Editing a minibinder against a DUF222 domain-containing protein from Micrococcales

Target sequence: MAQDVAACAAVSDVQSIVENADIALAEGRMAVQEQQGWYEVATHVLHRIPSSGDSAVGQAVADLQEAVPAVELWTRTEPAVIRSDAWSVALDALAGPCLAVDSELTTSMFTGG

Starting binder, 68 residues: SKYILELLDSNGKELLKITKENAEKLGLSIEEVKETLRTFTKKIREKGEKAEKEFVQMAQEYFGLPKS

In silico complex, binder last:
Amino acid sequence: MAQDVAACAAVSDVQSIVENADIALAEGRMAVQEQQGWYEVATHVLHRIPSSGDSAVGQAVADLQEAVPAVELWTRTEPAVIRSDAWSVALDALAGPCLAVDSELTTSMFTGG
Amino acid sequence: SKYILELLDSNGKELLKITKENAEKLGLSIEEVKETLRTFTKKIREKGEKAEKEFVQMAQEYFGLPKS
């Protein structure tokens, strides 16, 4: 299923964006406002992932999108919730479906960042 | 939870791949593995790419990974 494989890869990219922003913040290479901007980008990308259809991947992606409300980029009254308990539960539920289509969820950490 | 963590160089080349099974052999949570990988990332950045091979080997031995 090409759509399901691509959706799993896209979720992996979302996770990688968040992880590398966290690393850069922790190492003092990124300001808090910039790191939060990457969380907003990651949330936006997440909501663009196709979740239609009856596949286990599609249903799990829709659940993940529900767990992470869309954010308004210019009205930062609430932080992105991508690291919430609901996010973690939904992400765990996606891991099996993604493995089943040979697109295993992967978080990539970069040495150059 | 099923997961893969990978460490990439600045060009996107895979340096290491850590699976859930690798972490479980050591009794480590995903967060403990991430913290350990962050340490190797920092050492590689501080000492430059010339030391990269040495630190990748140390990480492979630490996580019980096959040598490449």

The site on the target includes a strand from Thr106 to Phe110, flanked by loop residues Glu104, Leu105 and Thr111 to Gly113. Helices contribute Glu19, Asp22, Ile23, Glu27, Asp92, Ala95 and Leu99, and other loops add Arg29 and Arg83.

All structures are computed, and every verdict on binding is a prediction from a modelled interface, not a measurement. Each mutant is built on and compared with the baseline, the best design so far. Edits always refer to the binder.

Mutant 1 is E6K/L7K/R45Q, with two edits in the binder's first strand and one in its second helix. The starting design has no reliable placement on the target, so the old residues have no assignable contacts. Predicted affinity falls. The mutant's placement is also uncertain, leaving no structural explanation.

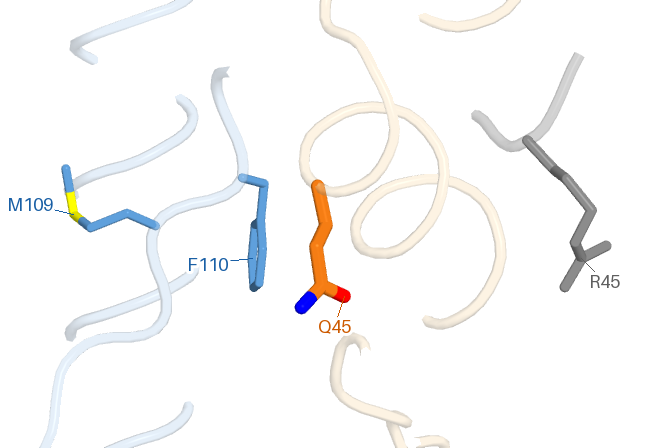
R45Q near target Met109 and Phe110, with the old binder laid onto the new pose, the old side chain gray, the new one orange and target residues blue. Only one of the repeated predictions is pictured each time, with dashes for its possible hydrogen bonds; some don't hold up in repeat predictions, and the text doesn't count them.

Mutant 2, L15R/K34R, puts arginine in the binder's second strand and second helix, again at positions with no known partners. The modelled interaction gets weaker. There is still no dependable pose to interpret, and the starting design remains the baseline.

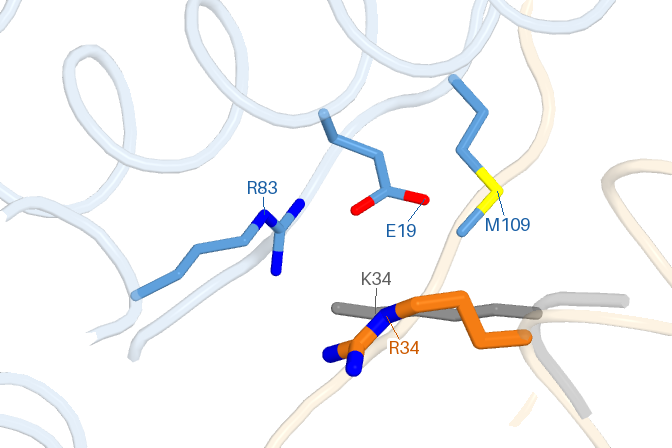
K34R with target Glu19, Arg83 and Met109.

Mutant 3, L8I/T41I, places isoleucine in the first strand and second helix, where neither old residue has defined contacts. Predicted affinity rises sharply, and a credible pose appears. Binder Ile8 forms backbone hydrogen bonds with target Met109 and Thr111 and packs against Phe110, while binder Ile41 rests on target Met109 and Thr111. Isoleucine's branched side chain favors strand geometry, which may help position 8 pair with the target, and at 41 it offers more nonpolar surface than threonine. Their separate shares are unknown, and both enter the baseline.

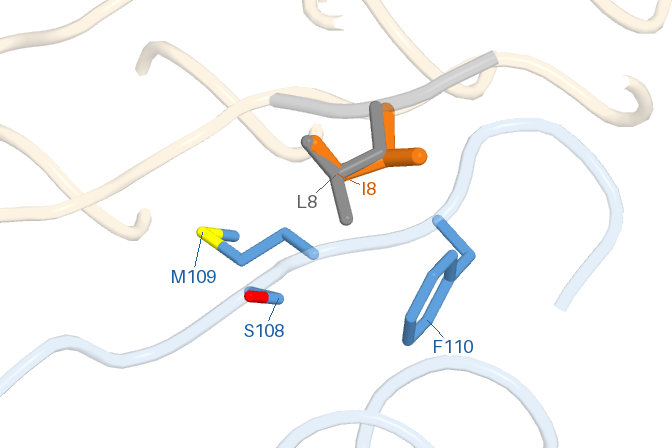
L8I with target Ser108, Met109 and Phe110.

Mutant 4 is K2I/R38I/I44H. Binder Lys2 lies against target Ala95 and Leu99, Arg38 forms a salt bridge with target Glu19 and touches Ile23, and binder Ile44 meets target Thr111. The modelled interface deteriorates badly, and the pose becomes unreliable. Losing the charge pair is a plausible cause, though putting polar histidine into a packing position could also matter.

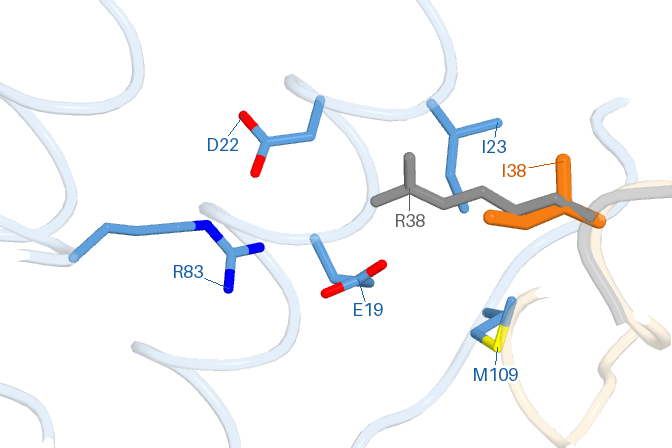
R38I with target Glu19, Asp22, Ile23, Arg83 and Met109.

Mutant 5 is L5F/D9H/K34L. Binder Leu5 packs against target Thr107, and Asp9 only grazes target Thr111. Binder Lys34 pairs with target Glu19 and leans on Met109, although it is near the similarly charged Arg83. Predicted affinity falls steeply, with no trustworthy pose left. Leucine cannot replace the salt bridge, and phenylalanine may be too bulky at position 5.

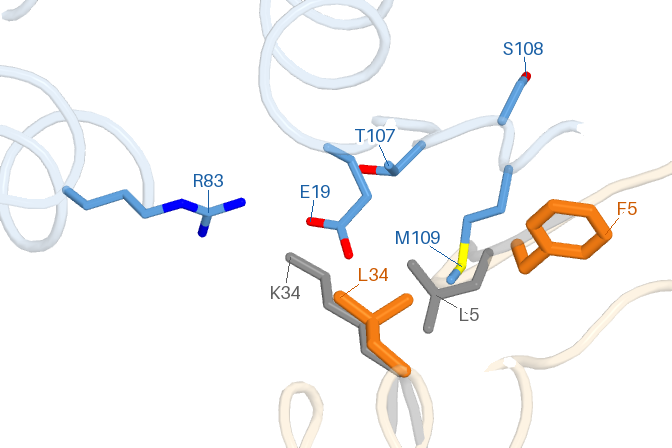
K34L and L5F laid onto the earlier design's pose, with target Glu19, Arg83 and Thr107 to Met109.

Mutant 6, I8N/I41M, replaces the binder isoleucines that contact target Met109, Phe110 and Thr111. The modelled interaction gets much weaker, and the binder loses its defined placement. Asparagine is polar and less suited to a strand, while methionine is nonpolar but more flexible than isoleucine. Either could loosen the fit.

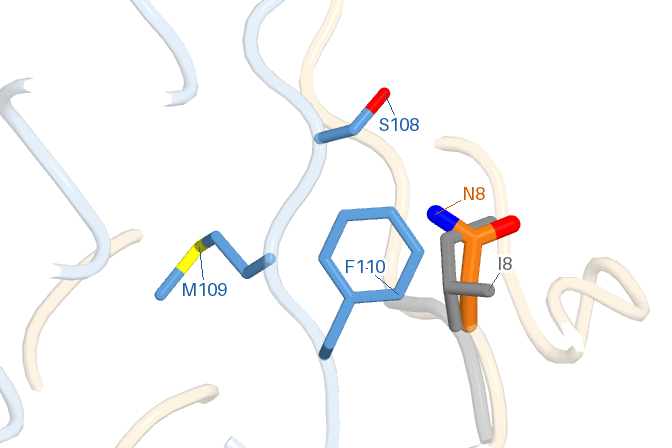
I8N with target Ser108, Met109 and Phe110.

Mutant 7 is L7A/L37N. Both binder leucines touch target Met109, and Leu7 also reaches Thr111. There is a large fall in predicted affinity, and no reliable pose survives. Shortening one leucine and making the other polar probably strips away the hydrophobic cover that the binder's strand and helix give Met109.

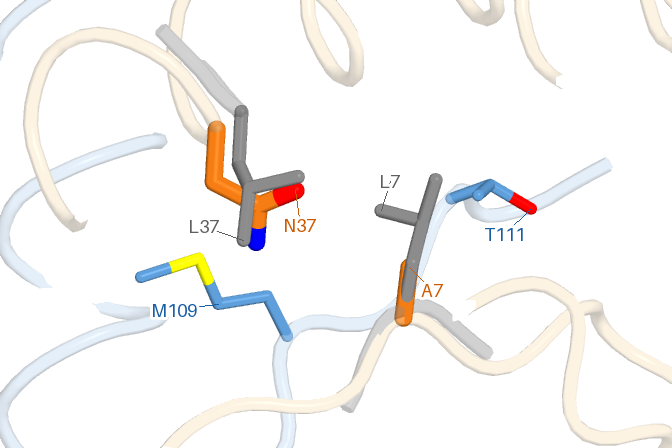
L7A and L37N with target Met109 and Thr111.

Mutant 8 is E6R/R38E/R45K. Binder Glu6 pairs through its backbone with target Thr107 and Met109, touches Thr106 and hydrogen-bonds to Ser108. Binder Arg38 and Arg45 form salt bridges with target Glu19 and Glu27 respectively, and Arg45 also bonds to the backbone of target Thr111 and Gly112. The modelled interface deteriorates severely. Arg6 keeps the old contacts, but Glu38 now faces target Glu19 with the same charge. Lys45 retains its salt bridge and loses the bonds to the backbone. Repulsion and the loss of arginine's extra hydrogen-bond donors are both likely costs.

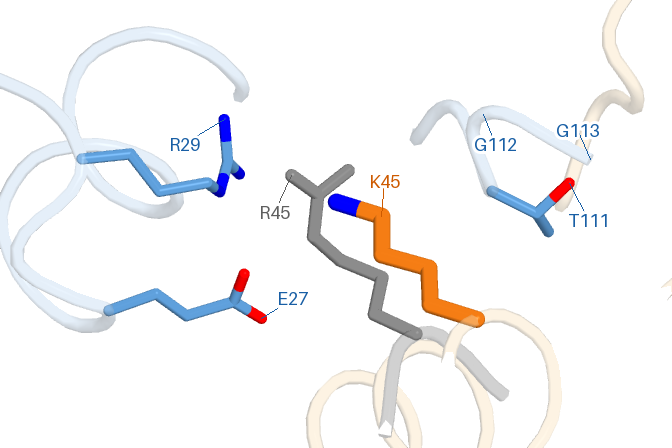
R45K with target Glu27, Arg29 and Thr111 to Gly113.

Mutant 9 is L5V/F55V. Binder Leu5 touches target Thr107, while Phe55, in the third helix, has no consistent partner on the target. The modelled interface improves. Val5 now packs against target Met109, and Val55 still has no steady contact. Nearby, binder Tyr3 gains contacts with target Thr106 and binder Lys34 bonds to target Thr107, while binder Ile4 loses contacts with target Leu105 and Thr106. Compact, strand-favoring valine may seat better at position 5, although an indirect effect of position 55 is possible. Both edits are carried forward.

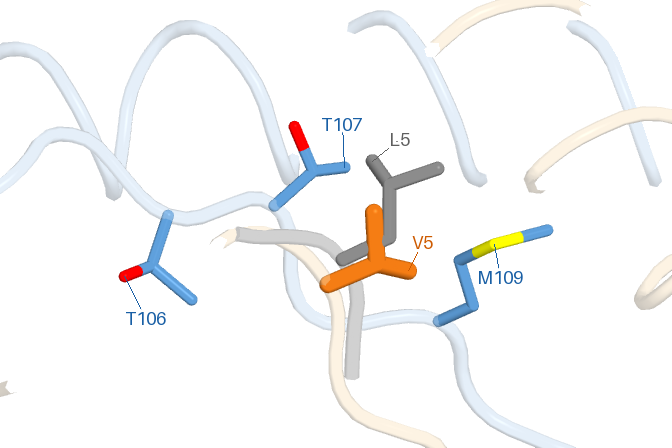
L5V with target Thr106, Thr107 and Met109.

Mutant 10 is E14P/K20A/Y62F. Binder Lys20, in the first helix, just brushes target Glu104, while Glu14 in a loop and Tyr62 in the third helix make no lasting target contact. Predicted affinity rises. None of the new side chains steadily touches the target, so direct contacts do not explain the gain. Elsewhere, binder Ser1 bonds to target Asp92, Lys2 meets target Leu99 and Ile4 regains its pairing with target Leu105, while the recent Tyr3 contacts and Lys34 hydrogen bond disappear. Proline might help by stiffening its loop. All three edits join the baseline.

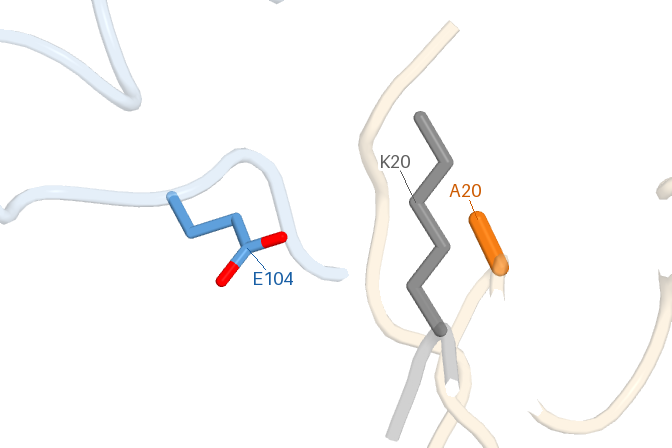
K20A with target Glu104.

Mutant 11 is L7S/K42R. Binder Leu7 covers target Met109 and Thr111, and Lys42 has only marginal contact with target Glu27. The modelled interaction becomes far weaker. Ser7 scarcely reaches Met109, Arg42 stays marginal, and the binder's first two residues lose their hold on target Asp92 and Leu99. Lost hydrophobic packing at position 7 is the likelier reason, consistent with the mutant containing L7A.

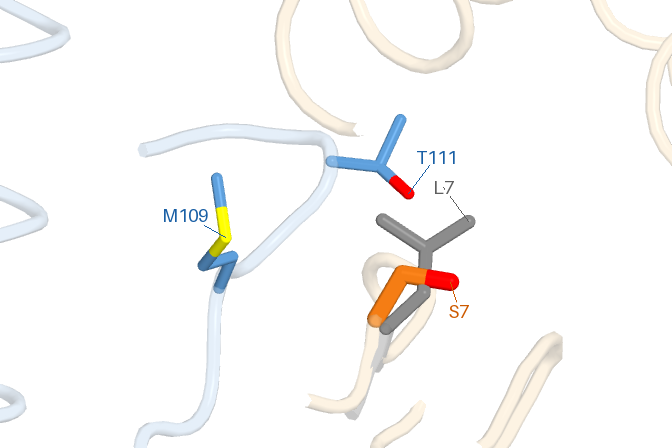
L7S with target Met109 and Thr111.

Mutant 12, K34V/R45H, changes the binder residues that form salt bridges with target Glu19 and Glu27. Predicted affinity falls a long way. Val34 still touches target Glu19 and Met109, and His45 hydrogen-bonds to target Glu27 and the Thr111 backbone, but both salt bridges are gone. Binder Ile41 also loses contact with target Thr111. Packing and neutral hydrogen bonds appear to be poor substitutes for positive charge beside these glutamates.

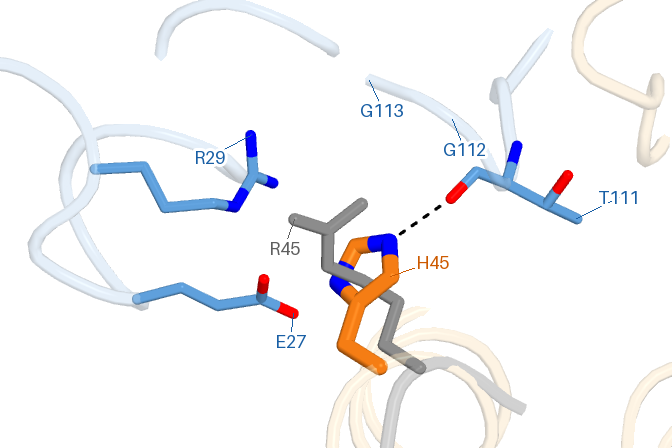
R45H with target Glu27, Arg29 and Thr111 to Gly113.

Mutant 13 is K2N/E6D/R45Q. Binder Lys2 touches target Leu99, Glu6 lies across target Thr106 and Ser108, and Arg45 engages target Glu27, Arg29 and Thr111. The modelled interface deteriorates. Asn2 keeps its contact, while the shorter Asp6 maintains strand pairing but no longer reaches Thr106. Gln45 retains only the bond to the Thr111 backbone, and binder Ile8 loses one hydrogen bond to that residue. The missing salt bridge and reduced packing probably both contribute.

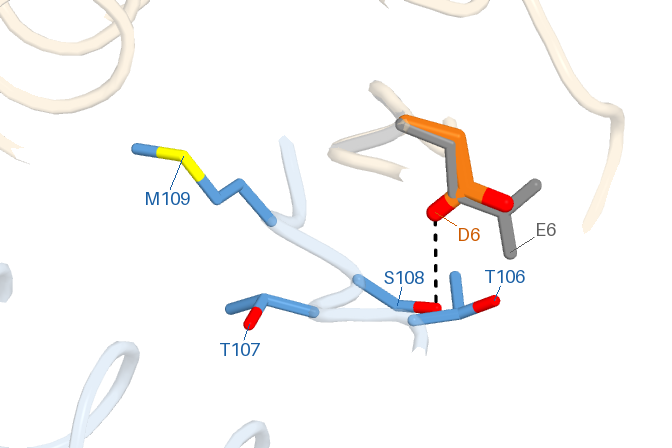
E6D with target Thr106 to Met109.

Mutant 14 is V5E/L7D. Both original binder residues pack against target Met109, with Leu7 touching Thr111 as well. The modelled interaction gets drastically weaker, and the pose is no longer dependable. Burying two carboxylates against a methionine would cost them their contact with water and supply no compensating charge, which likely explains the result.

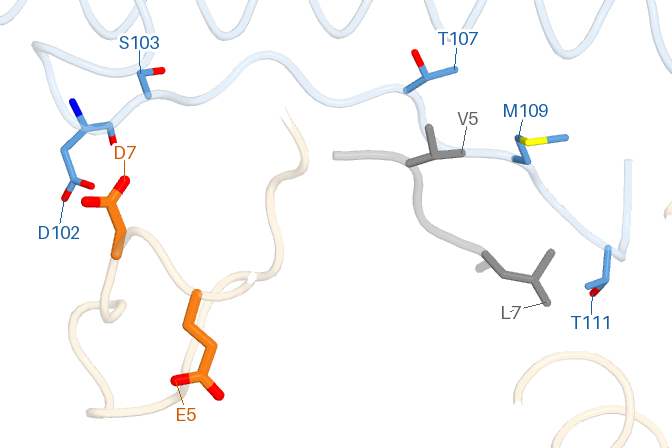
V5E and L7D laid onto the earlier design's pose, with target Asp102, Ser103, Thr107, Met109 and Thr111.

Mutant 15 is I4M/L7I/R38A. Binder Ile4 packs on target Glu104 and Thr106 and pairs with the backbone of Leu105 and Thr107. Binder Leu7 covers target Met109 and Thr111, and Arg38 engages target Glu19 and Ile23. Predicted affinity falls. Met4 preserves its contacts, but Ile7 only skims its partners and Ala38 keeps just Ile23. Binder Glu31 gains a salt bridge with target Arg83 while coming near the negative Glu19. That exchange apparently cannot offset the looser packing and the lost arginine.

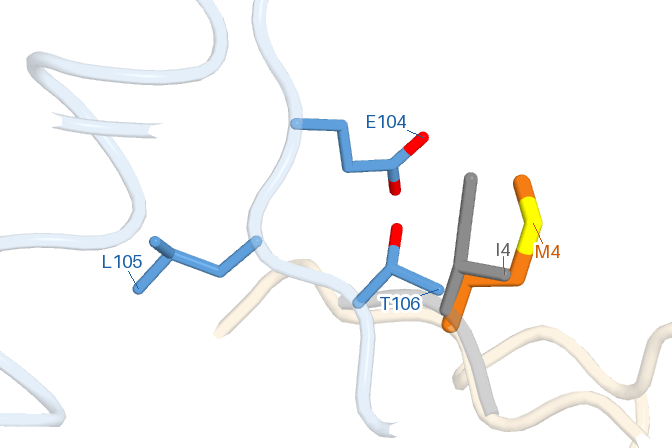
I4M with target Glu104, Leu105 and Thr106.

Mutant 16, E6F/L7I/R38Y, alters the binder residues that bond to target Ser108, cover Met109 and pair with Glu19, respectively. The modelled interface deteriorates greatly. Phe6 keeps the backbone pairing but loses the Ser108 hydrogen bond, and Ile7 again makes only glancing contact. Tyr38 lies against target Ile23 and Glu27 without a salt bridge. Extra packing elsewhere does not seem to repay the lost polar interactions, and the shape of leucine may matter at position 7.

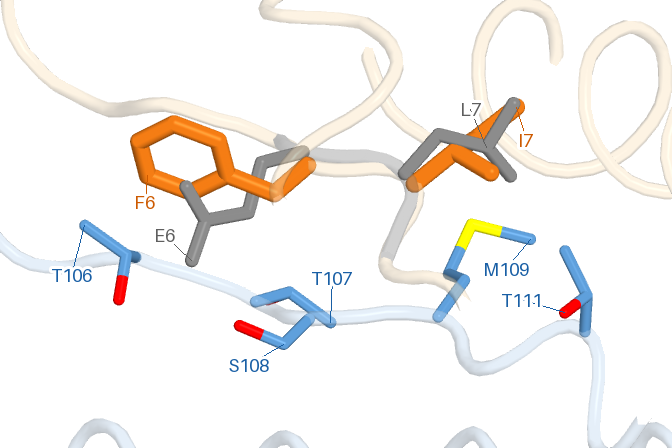
E6F and L7I with target Thr106 to Met109 and Thr111.

Mutant 17 is I4L/E6R. Binder Ile4 and Glu6 together pair with the target backbone from Leu105 to Met109 and touch Glu104, Thr106 and Ser108. Predicted affinity falls heavily. Both replacements keep these contacts, so the local picture does not account for the size of the loss. Binder Ser1 and Lys2 do let go of target Asp92 and Leu99, while binder Ile44 gains contact with target Thr111. Leucine's lower strand preference or the charge reversal may be responsible.

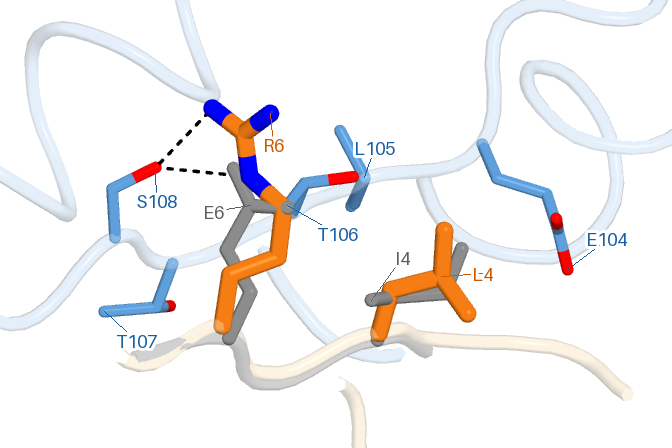
E6R and I4L with target Glu104 to Ser108.

The best design overall is mutant 10, which differs from the start by L5V/L8I/E14P/K20A/T41I/F55V/Y62F. It has a confidently modelled interface and much higher predicted affinity than the starting binder.

Final binder: SKYIVELIDSNGKPLLKITAENAEKLGLSIEEVKETLRTFIKKIREKGEKAEKEVVQMAQEFFGLPKS

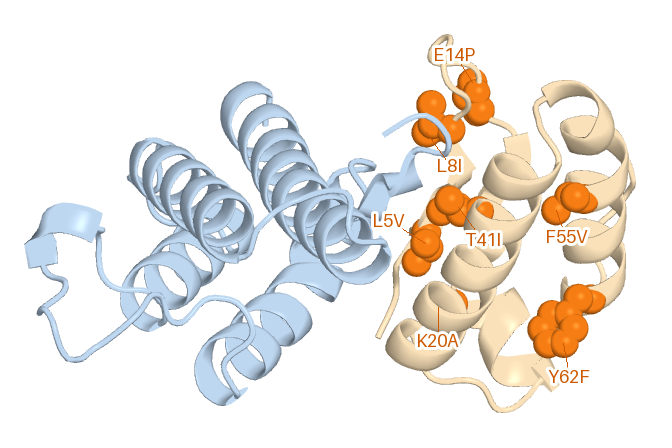
The final complex, with the target pale blue, the binder pale orange and side chains that differ from the start as orange spheres.

The predictions favor a binder that pairs a strand with the target's backbone from Leu105 to Thr111, using binder positions 4, 6 and 8. Isoleucine suits 4 and 8, with the latter packing against target Phe110, and glutamate at 6 reaches both Thr106 and Ser108 on the target. Target Met109 is best surrounded by aliphatic side chains, here binder Val5, Leu7, Leu37 and Ile41. The binder's second helix does best with long, positive side chains: Lys34 and Arg38 for target Glu19, and Arg45 for target Glu27 and the Thr111 backbone. Binder Ser1 and Lys2 add peripheral contacts with target Asp92 and Leu99.

The models disfavor polar or charged residues in the nonpolar cluster around Met109, a smaller or differently branched residue at binder position 7, and neutral or acidic replacements for the helix's salt bridges. Every mutant combines edits, so these preferences are inferred from patterns, and they are best supported where several substitutions point the same way.